# Nanobody design against the FAD-binding domain of Legionella pneumophila UDP-N-acetylenolpyruvoylglucosamine reductase

A leucine on a strand, with an arginine and a lysine nearby, marks this site: it offers a binder both a hydrophobic side chain and a backbone to pair with. It belongs to the target, the FAD-binding PCMH-type domain of UDP-N-acetylenolpyruvoylglucosamine reductase from Legionella pneumophila.

Target sequence: VGGPAARLYKPANIDDLALFLSRLPFDEPLLWLGLGSNSLIRDGGFSGTVILTQGCLKEMTLLSDNCIRVEAGVSCASMARFSARNNLSGGEFWAGIPGTMGGALRMNAGCHGGETWQSVIEVQTINRRGEIRTRKPEEFEVAYRHVAGLGDEWFISAKLQLSPG

Starting nanobody (VHH, 123 residues): QVQLQESGGGLVQAGGSLRLSCAASGQTSSIDAMGWFRQAPGKEREFVALIILRDGSAYYADSVQGRFTISRDNAETTVYLQMNSLKPEDTAVYYCAALEPVPSVDDKPLSYWGQGTQVTVSS

Here is the predicted structure of the unmutated complex.
Amino acid sequence: VGGPAARLYKPANIDDLALFLSRLPFDEPLLWLGLGSNSLIRDGGFSGTVILTQGCLKEMTLLSDNCIRVEAGVSCASMARFSARNNLSGGEFWAGIPGTMGGALRMNAGCHGGETWQSVIEVQTINRRGEIRTRKPEEFEVAYRHVAGLGDEWFISAKLQLSPG
Amino acid sequence: QVQLQESGGGLVQAGGSLRLSCAASGQTSSIDAMGWFRQAPGKEREFVALIILRDGSAYYADSVQGRFTISRDNAETTVYLQMNSLKPEDTAVYYCAALEPVPSVDDKPLSYWGQGTQVTVSS
Repeated sequence: VGGPAARLYKPANIDDLALFLSRLPFDEPLLWLGLGSNSLIRDGGFSGTVILTQGCLKEMTLLSDNCIRVEAGVSCASMARFSARNNLSGGEFWAGIPGTMGGALRMNAGCHGGETWQSVIEVQTINRRGEIRTRKPEEFEVAYRHVAGLGDEWFISAKLQLSPG
Repeated sequence: QVQLQESGGGLVQAGGSLRLSCAASGQTSSIDAMGWFRQAPGKEREFVALIILRDGSAYYADSVQGRFTISRDNAETTVYLQMNSLKPEDTAVYYCAALEPVPSVDDKPLSYWGQGTQVTVSS
């Protein structure tokens, strides 16, 4: 043993994450991995929680009107494949982006053919108290590899508008 | 119980390279992630890099992205940190960490730490 305590937590689903955060001490340091990672360490060494979302929060749902709801832990490559399997266009560029959709939302990740926020019509966010909000793109400042307006929240899902095939 | 043994620290000129290693022993089958944190004098311990042992996924702090590479040895539960293009601000004690996941905030954190190895980068 020895050293500061650090907790590794892998959410089972969004409800599990919300419950976990609602019970977390208010000022416990958090390190989110797979969502455009941040480091936060308090005085006296790292004693906090590492939240790993890759491989977790991985639901994708085809909706009406050529929309997909995707959770933040889904890999960008998986999102591209899901879109193609459902005869939707506009998501091919995600195949060239490493990491998760949550990270892509945080950074407006893109490559030749597009960037993530071109398709976003709404997002769900969560704060450190486990409170979930639905927010619209107009609430954010989005530019090349830049997303501002998130504040002290993290993206957990998005609703994406794509085109028929 | 898990014990961590670090090695590879030292003094190096700016622009140089070092490779740290951390060997885990004991009950290692429950360890899901291993990595490195660092602490400079008068500063808080900060995240450097983490690798997921099951699939090799690696994560890096922004300050080291592109310069440091974390890797693993599947056979012996050993992780390495290759540090290239070192800068004076990389000077710190580097601590290996091994993390066991817990399902709930009510569960006691299961983390294991090495004693630390000093890296000093001179200008």

Numbering is sequential along each chain and follows no antibody scheme. All structures and binding effects here are computed rather than measured.

At the start, the binder's CDR3 lies along target residues Pro4 to Lys10, pairs its Val102 backbone with target Leu8, and reaches the target helix bearing Phe20 and Arg23. CDR2 and the framework cover target Leu33, Phe46 and Leu52. Each candidate is made from the current lead and compared with it.

1. Ser104→Tyr/Asp106→Arg, both in CDR3, ranks far lower than the starting design. Binder Asp106 forms a salt bridge with target Arg23, while Ser104 only grazes the same helix. The candidate has no reliable pose. Repulsion between two arginines is a plausible cause, but the bulky tyrosine may also contribute.

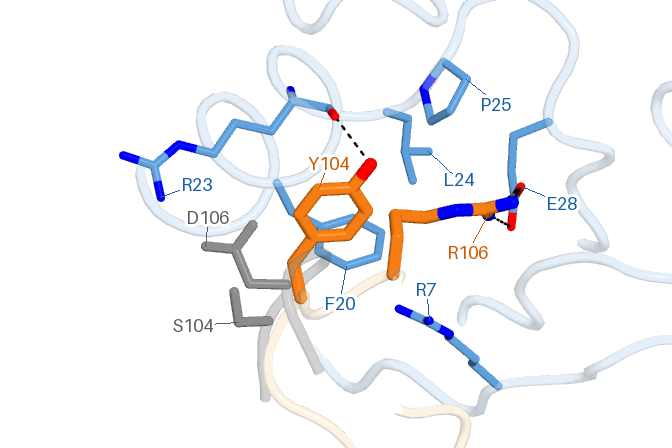
Ser104→Tyr/Asp106→Arg near target Arg7, Phe20 and Arg23, with old side chains gray, new ones orange and target residues blue. Here and below, any dashes link polar atoms that lie close in one sampled model; a bond that most other predictions lack is treated as absent in the text.

2. Val105→Pro in CDR3 improves predicted binding and becomes the current lead. Proline keeps valine's packing against target Phe20, Arg23 and Leu24 and adds a backbone hydrogen bond to target Arg7. Framework Arg45 also gains backbone pairing with target Phe46. The ring may seat the loop better while remaining nonpolar enough for this patch.

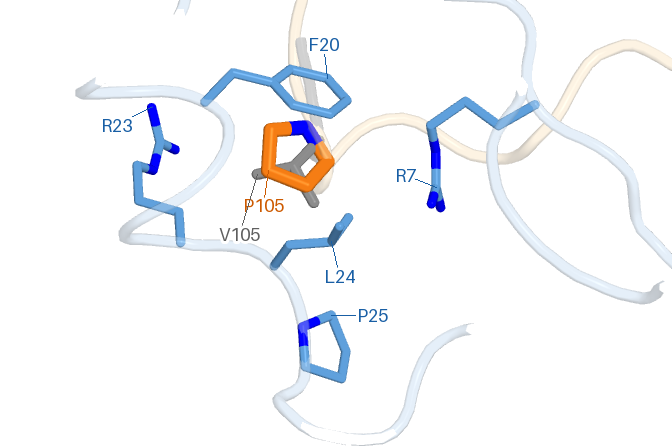
Val105→Pro beside target Arg7, Phe20, Arg23 and Leu24.

3. With Ser111→Tyr in CDR3, the modelled interaction gets weaker. Tyrosine lies against target Ala5 and Ala6 but gives up serine's hydrogen bond to the Ala6 backbone, and binder Asp107 loses its backbone bond to target Arg7. The added packing apparently does not repay these losses.

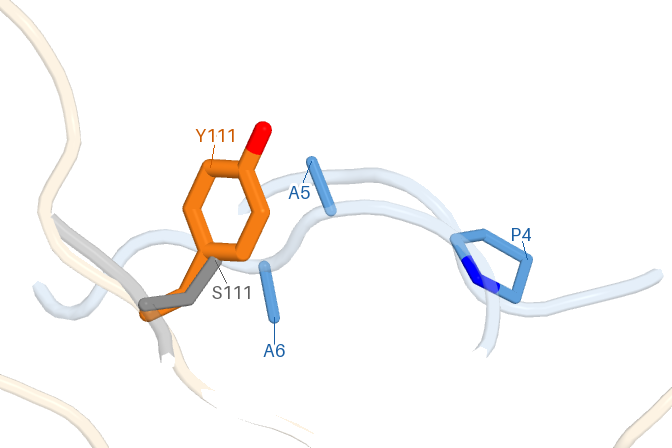
Ser111→Tyr beside target Pro4, Ala5 and Ala6.

4. Pro101→Val/Ser111→Phe, both in CDR3, sharply reduces predicted binding. In the lead, binder Pro101 rests on target Leu8 and Lys10, and Ser111 bonds to the backbone of target Ala6. The candidate cannot be placed with confidence. Valine may loosen the loop and phenylalanine has no hydroxyl for that bond, but their effects cannot be separated.

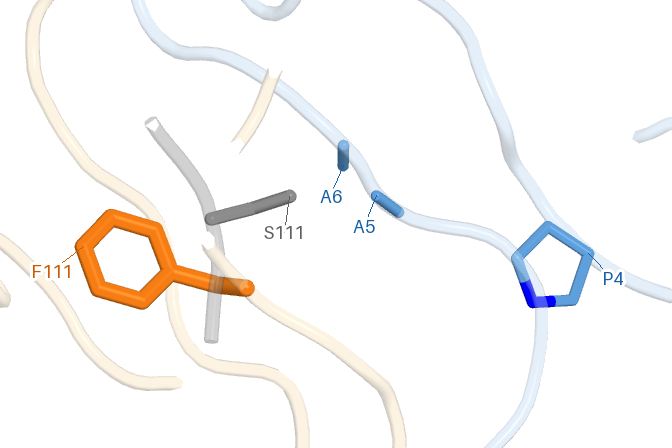
Ser111→Phe with target Pro4, Ala5 and Ala6.

5. The CDR3 pair Leu99→Trp/Pro103→Met ranks lower. Tryptophan keeps the contact with target Leu8 and reaches Phe46, while methionine, like proline, only skims target Tyr9 and Phe20. Elsewhere, binder Asp32 leaves target Leu8, and binder Glu44 loses its packing and hydrogen bond with target Gly45. The large indole may be displacing other parts of the interface.

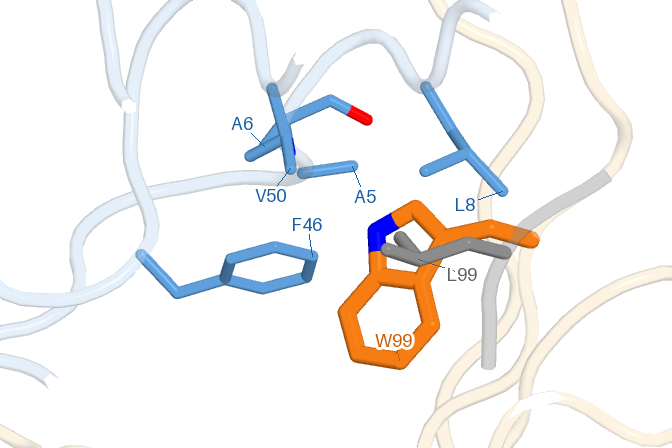
Leu99→Trp among target Ala6, Leu8, Phe46 and Val50.

6. Arg54→Ser/Asp106→Phe, in CDR2 and CDR3, leaves predicted binding essentially unchanged, and the lead stays. Serine removes a positive charge near target Lys10 but makes no lasting contact. Phenylalanine replaces the salt bridge to target Arg23 with packing. A gain and a loss may cancel, or neither swap may matter much.

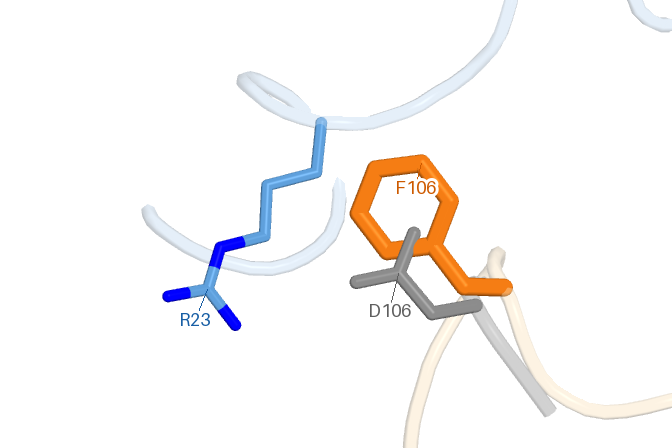
Asp106→Phe next to target Arg23.

7. Ala33→Phe/Leu99→Phe, in CDR1 and CDR3, makes the modelled interaction much weaker. Both original residues face target Leu8, the leucine packing against it and the alanine just reaching it. No dependable pose emerges, so crowding by two aromatic rings is only a likely explanation.

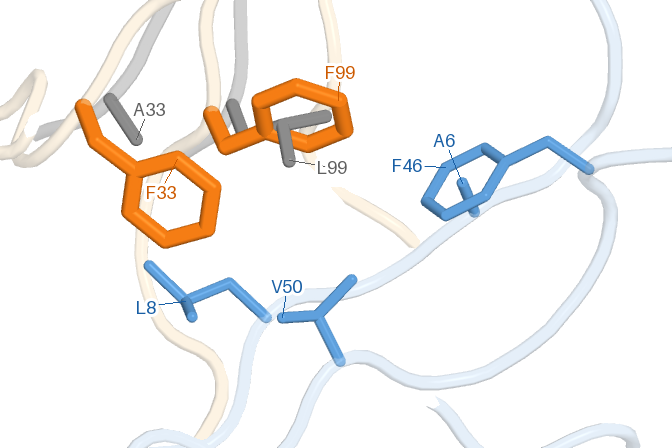
Ala33→Phe/Leu99→Phe near target Ala6, Leu8 and Phe46.

8. Pro109→Val in CDR3 reduces predicted binding. Valine retains the contacts with target Ala5 and Arg7 and adds Ala6. However, binder Pro101 comes away from target Lys10, and binder Asp107 loses its backbone bond to target Arg7. Proline probably helps hold the wider loop in shape.

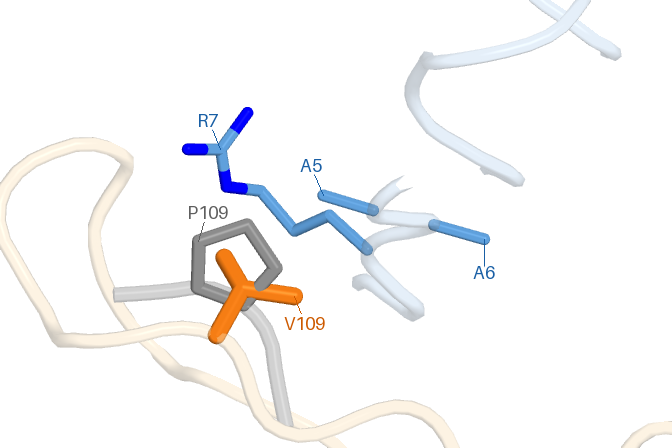
Pro109→Val along target Ala5, Ala6 and Arg7.

9. Arg54→Tyr/Ser111→Tyr ranks higher, and both swaps are carried forward. Binder position 54 exchanges a like charge near target Lys10 for packing against target Gln54 and Gly55. The pose shifts: binder Phe47 meets target Ile41 and Phe46, and binder Ile52 meets target Gln54, though contacts with target Gly45 are lost. Binder Tyr111 now covers target Ala5 and Ala6 while keeping the hydrogen bond to the Ala6 backbone. Since it ranks lower alone in candidate 3, the gain appears to need binder Tyr54, by itself or through the pairing.

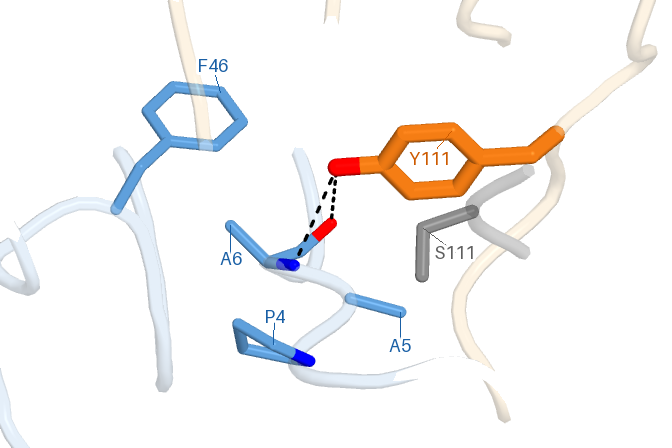
Ser111→Tyr with target Pro4, Ala5, Ala6 and Phe46.

10. Asp32→Tyr/Tyr54→Ser, in CDR1 and CDR2, weakens the modelled interaction. Binder Tyr32 packs against target Leu8 and Lys10, with a hydrogen bond to the lysine in place of the salt bridge. Serine loses the hold on target Gln54 and Gly55, and the pose moves again, undoing the new contacts of binder Phe47 and Ile52. Either swap could be responsible.

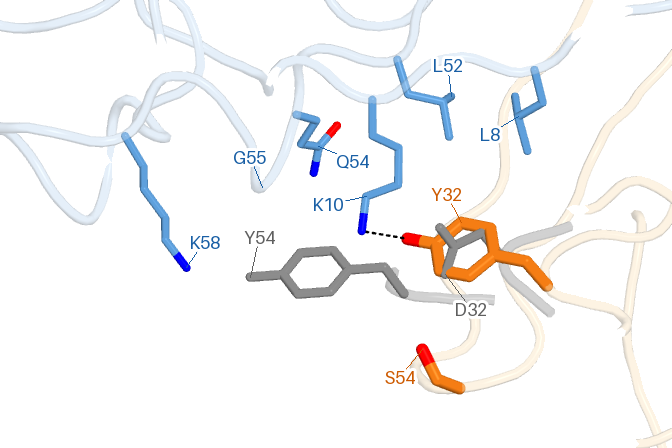
Asp32→Tyr/Tyr54→Ser near target Leu8, Lys10, Gln54 and Gly55.

11. With Pro103→Val/Asp107→Glu in CDR3, predicted binding is improved, giving a new lead. Local contacts do not explain this: valine still only brushes target Tyr9 and Phe20, and glutamate keeps the backbone bond to target Arg7. Farther off, binder Leu99 gains packing with target Leu8, and binder Asp62 with target Leu40, although it also nears the like charge of target Asp43. Binder Ser63 and Ser104 lose hydrogen bonds.

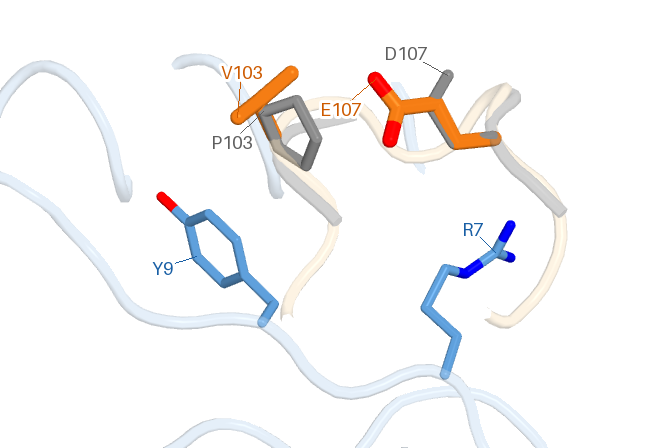
Pro103→Val/Asp107→Glu beside target Arg7 and Tyr9.

12. Ala58→Leu in CDR2 ranks far lower. The alanine makes only glancing contact with target Ser39, and the leucine version has no trustworthy pose. So slight a contact says little about the cause, but the larger side chain may disturb the segment carrying binder Tyr59.

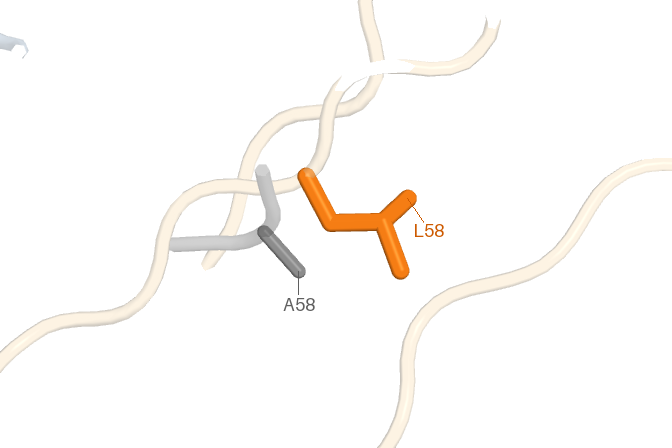
Ala58→Leu, with no target residue close enough to be drawn.

13. Ser30→Gly/Ala58→Leu greatly reduces predicted binding. Binder Ser30, in CDR1, has no stable contact with the target, and the candidate again cannot be placed reliably. The leucine alone produces such a drop, so little can be learned about the glycine.

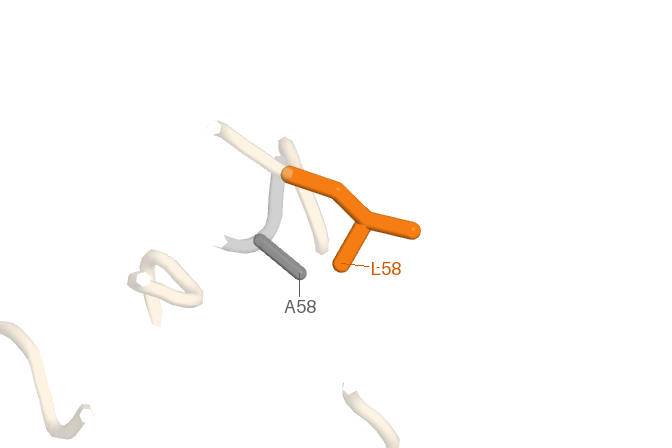
The Ala58→Leu swap, without any target residue near enough to show.

14. With Tyr59→Met/Ser104→Val, in CDR2 and CDR3, the modelled interaction gets far weaker. Methionine keeps tyrosine's packing against target Leu33, Ser39 and Ile41 and adds Phe46, but loses the hydrogen bonds to target Gln54 and the Gly34 backbone. Binder position 104 stays peripheral, yet the salt bridge from Asp106 to target Arg23 disappears. New hydrogen bonds from binder Asp55 and Ser57 do not compensate. The missing tyrosine hydroxyl is a likely cause, though it is not tested alone.

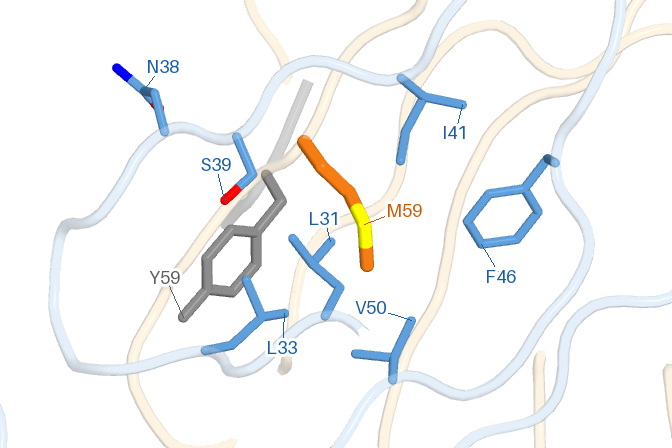
Tyr59→Met among target Leu33, Ser39, Ile41 and Phe46.

15. Asp32→Gly/Val102→Leu, in CDR1 and CDR3, ranks much lower. In the lead, binder Asp32 forms a salt bridge with target Lys10, and Val102 sits among target Arg7, Tyr9 and Phe20 while pairing with the Leu8 backbone. The candidate's pose is uncertain. Glycine removes the charge, and the longer leucine may strain that pairing.

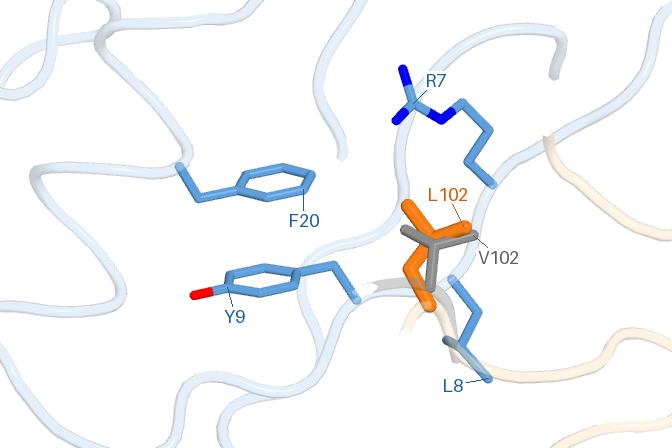
Val102→Leu against target Arg7, Leu8, Tyr9 and Phe20.

16. After Ser104→Asn/Pro105→Ile in CDR3, predicted binding is about the same, so neither swap is kept. Asparagine remains at the edge of the interface. Isoleucine lacks proline's backbone bond to target Arg7 but packs against that residue and target Pro25, as well as Phe20, Arg23 and Leu24. Broader packing may offset the lost bond.

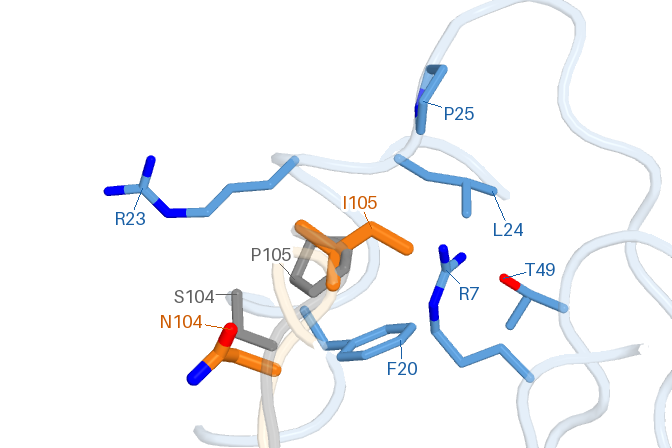
Ser104→Asn/Pro105→Ile near target Arg7, Phe20, Arg23, Leu24 and Pro25.

Candidate 11 is the best design overall, carrying Arg54→Tyr/Pro103→Val/Val105→Pro/Asp107→Glu/Ser111→Tyr. It ranks far higher than the start, and its interface is predicted with moderate confidence.

Final sequence: QVQLQESGGGLVQAGGSLRLSCAASGQTSSIDAMGWFRQAPGKEREFVALIILYDGSAYYADSVQGRFTISRDNAETTVYLQMNSLKPEDTAVYYCAALEPVVSPDEKPLYYWGQGTQVTVSS

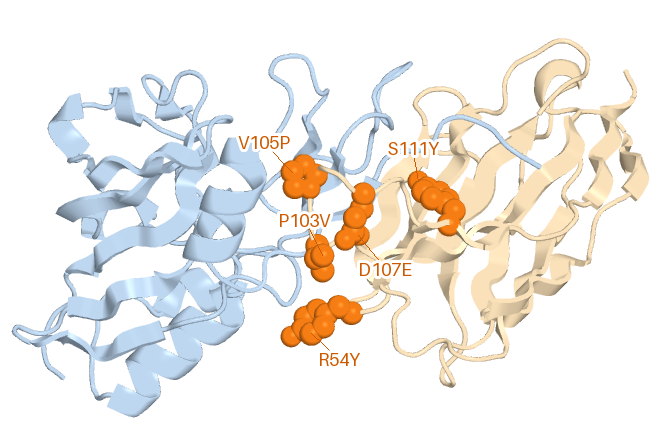
The final complex, with the target pale blue, the binder pale orange and side chains that differ from the start as orange spheres.

Along the target's Leu8 strand, the predictions favor compact nonpolar residues in CDR3: Leu99, Pro101, the backbone-paired Val102 and Pro109. They favor proline at binder position 105 for the target's Phe20 and Leu24 patch, with isoleucine comparable alongside Asn104. Binder Asp32 and Asp106 complement target Lys10 and Arg23, although the second salt bridge may be replaceable. In CDR2, the favored residues are Tyr59, which both packs and hydrogen bonds, and Tyr54, which covers target Gln54 and Gly55. Binder Tyr111 is supported only together with Tyr54.

The predictions argue against leucine at binder position 58 and valine at 109. On the less direct evidence of paired swaps, they also disfavor large aromatics at 33 and 99, a positive charge at 106, and removing the acid at 32 or the hydroxyl at 59. Extra packing seldom improves predicted binding here when it costs hydrogen bonds to the target's backbone.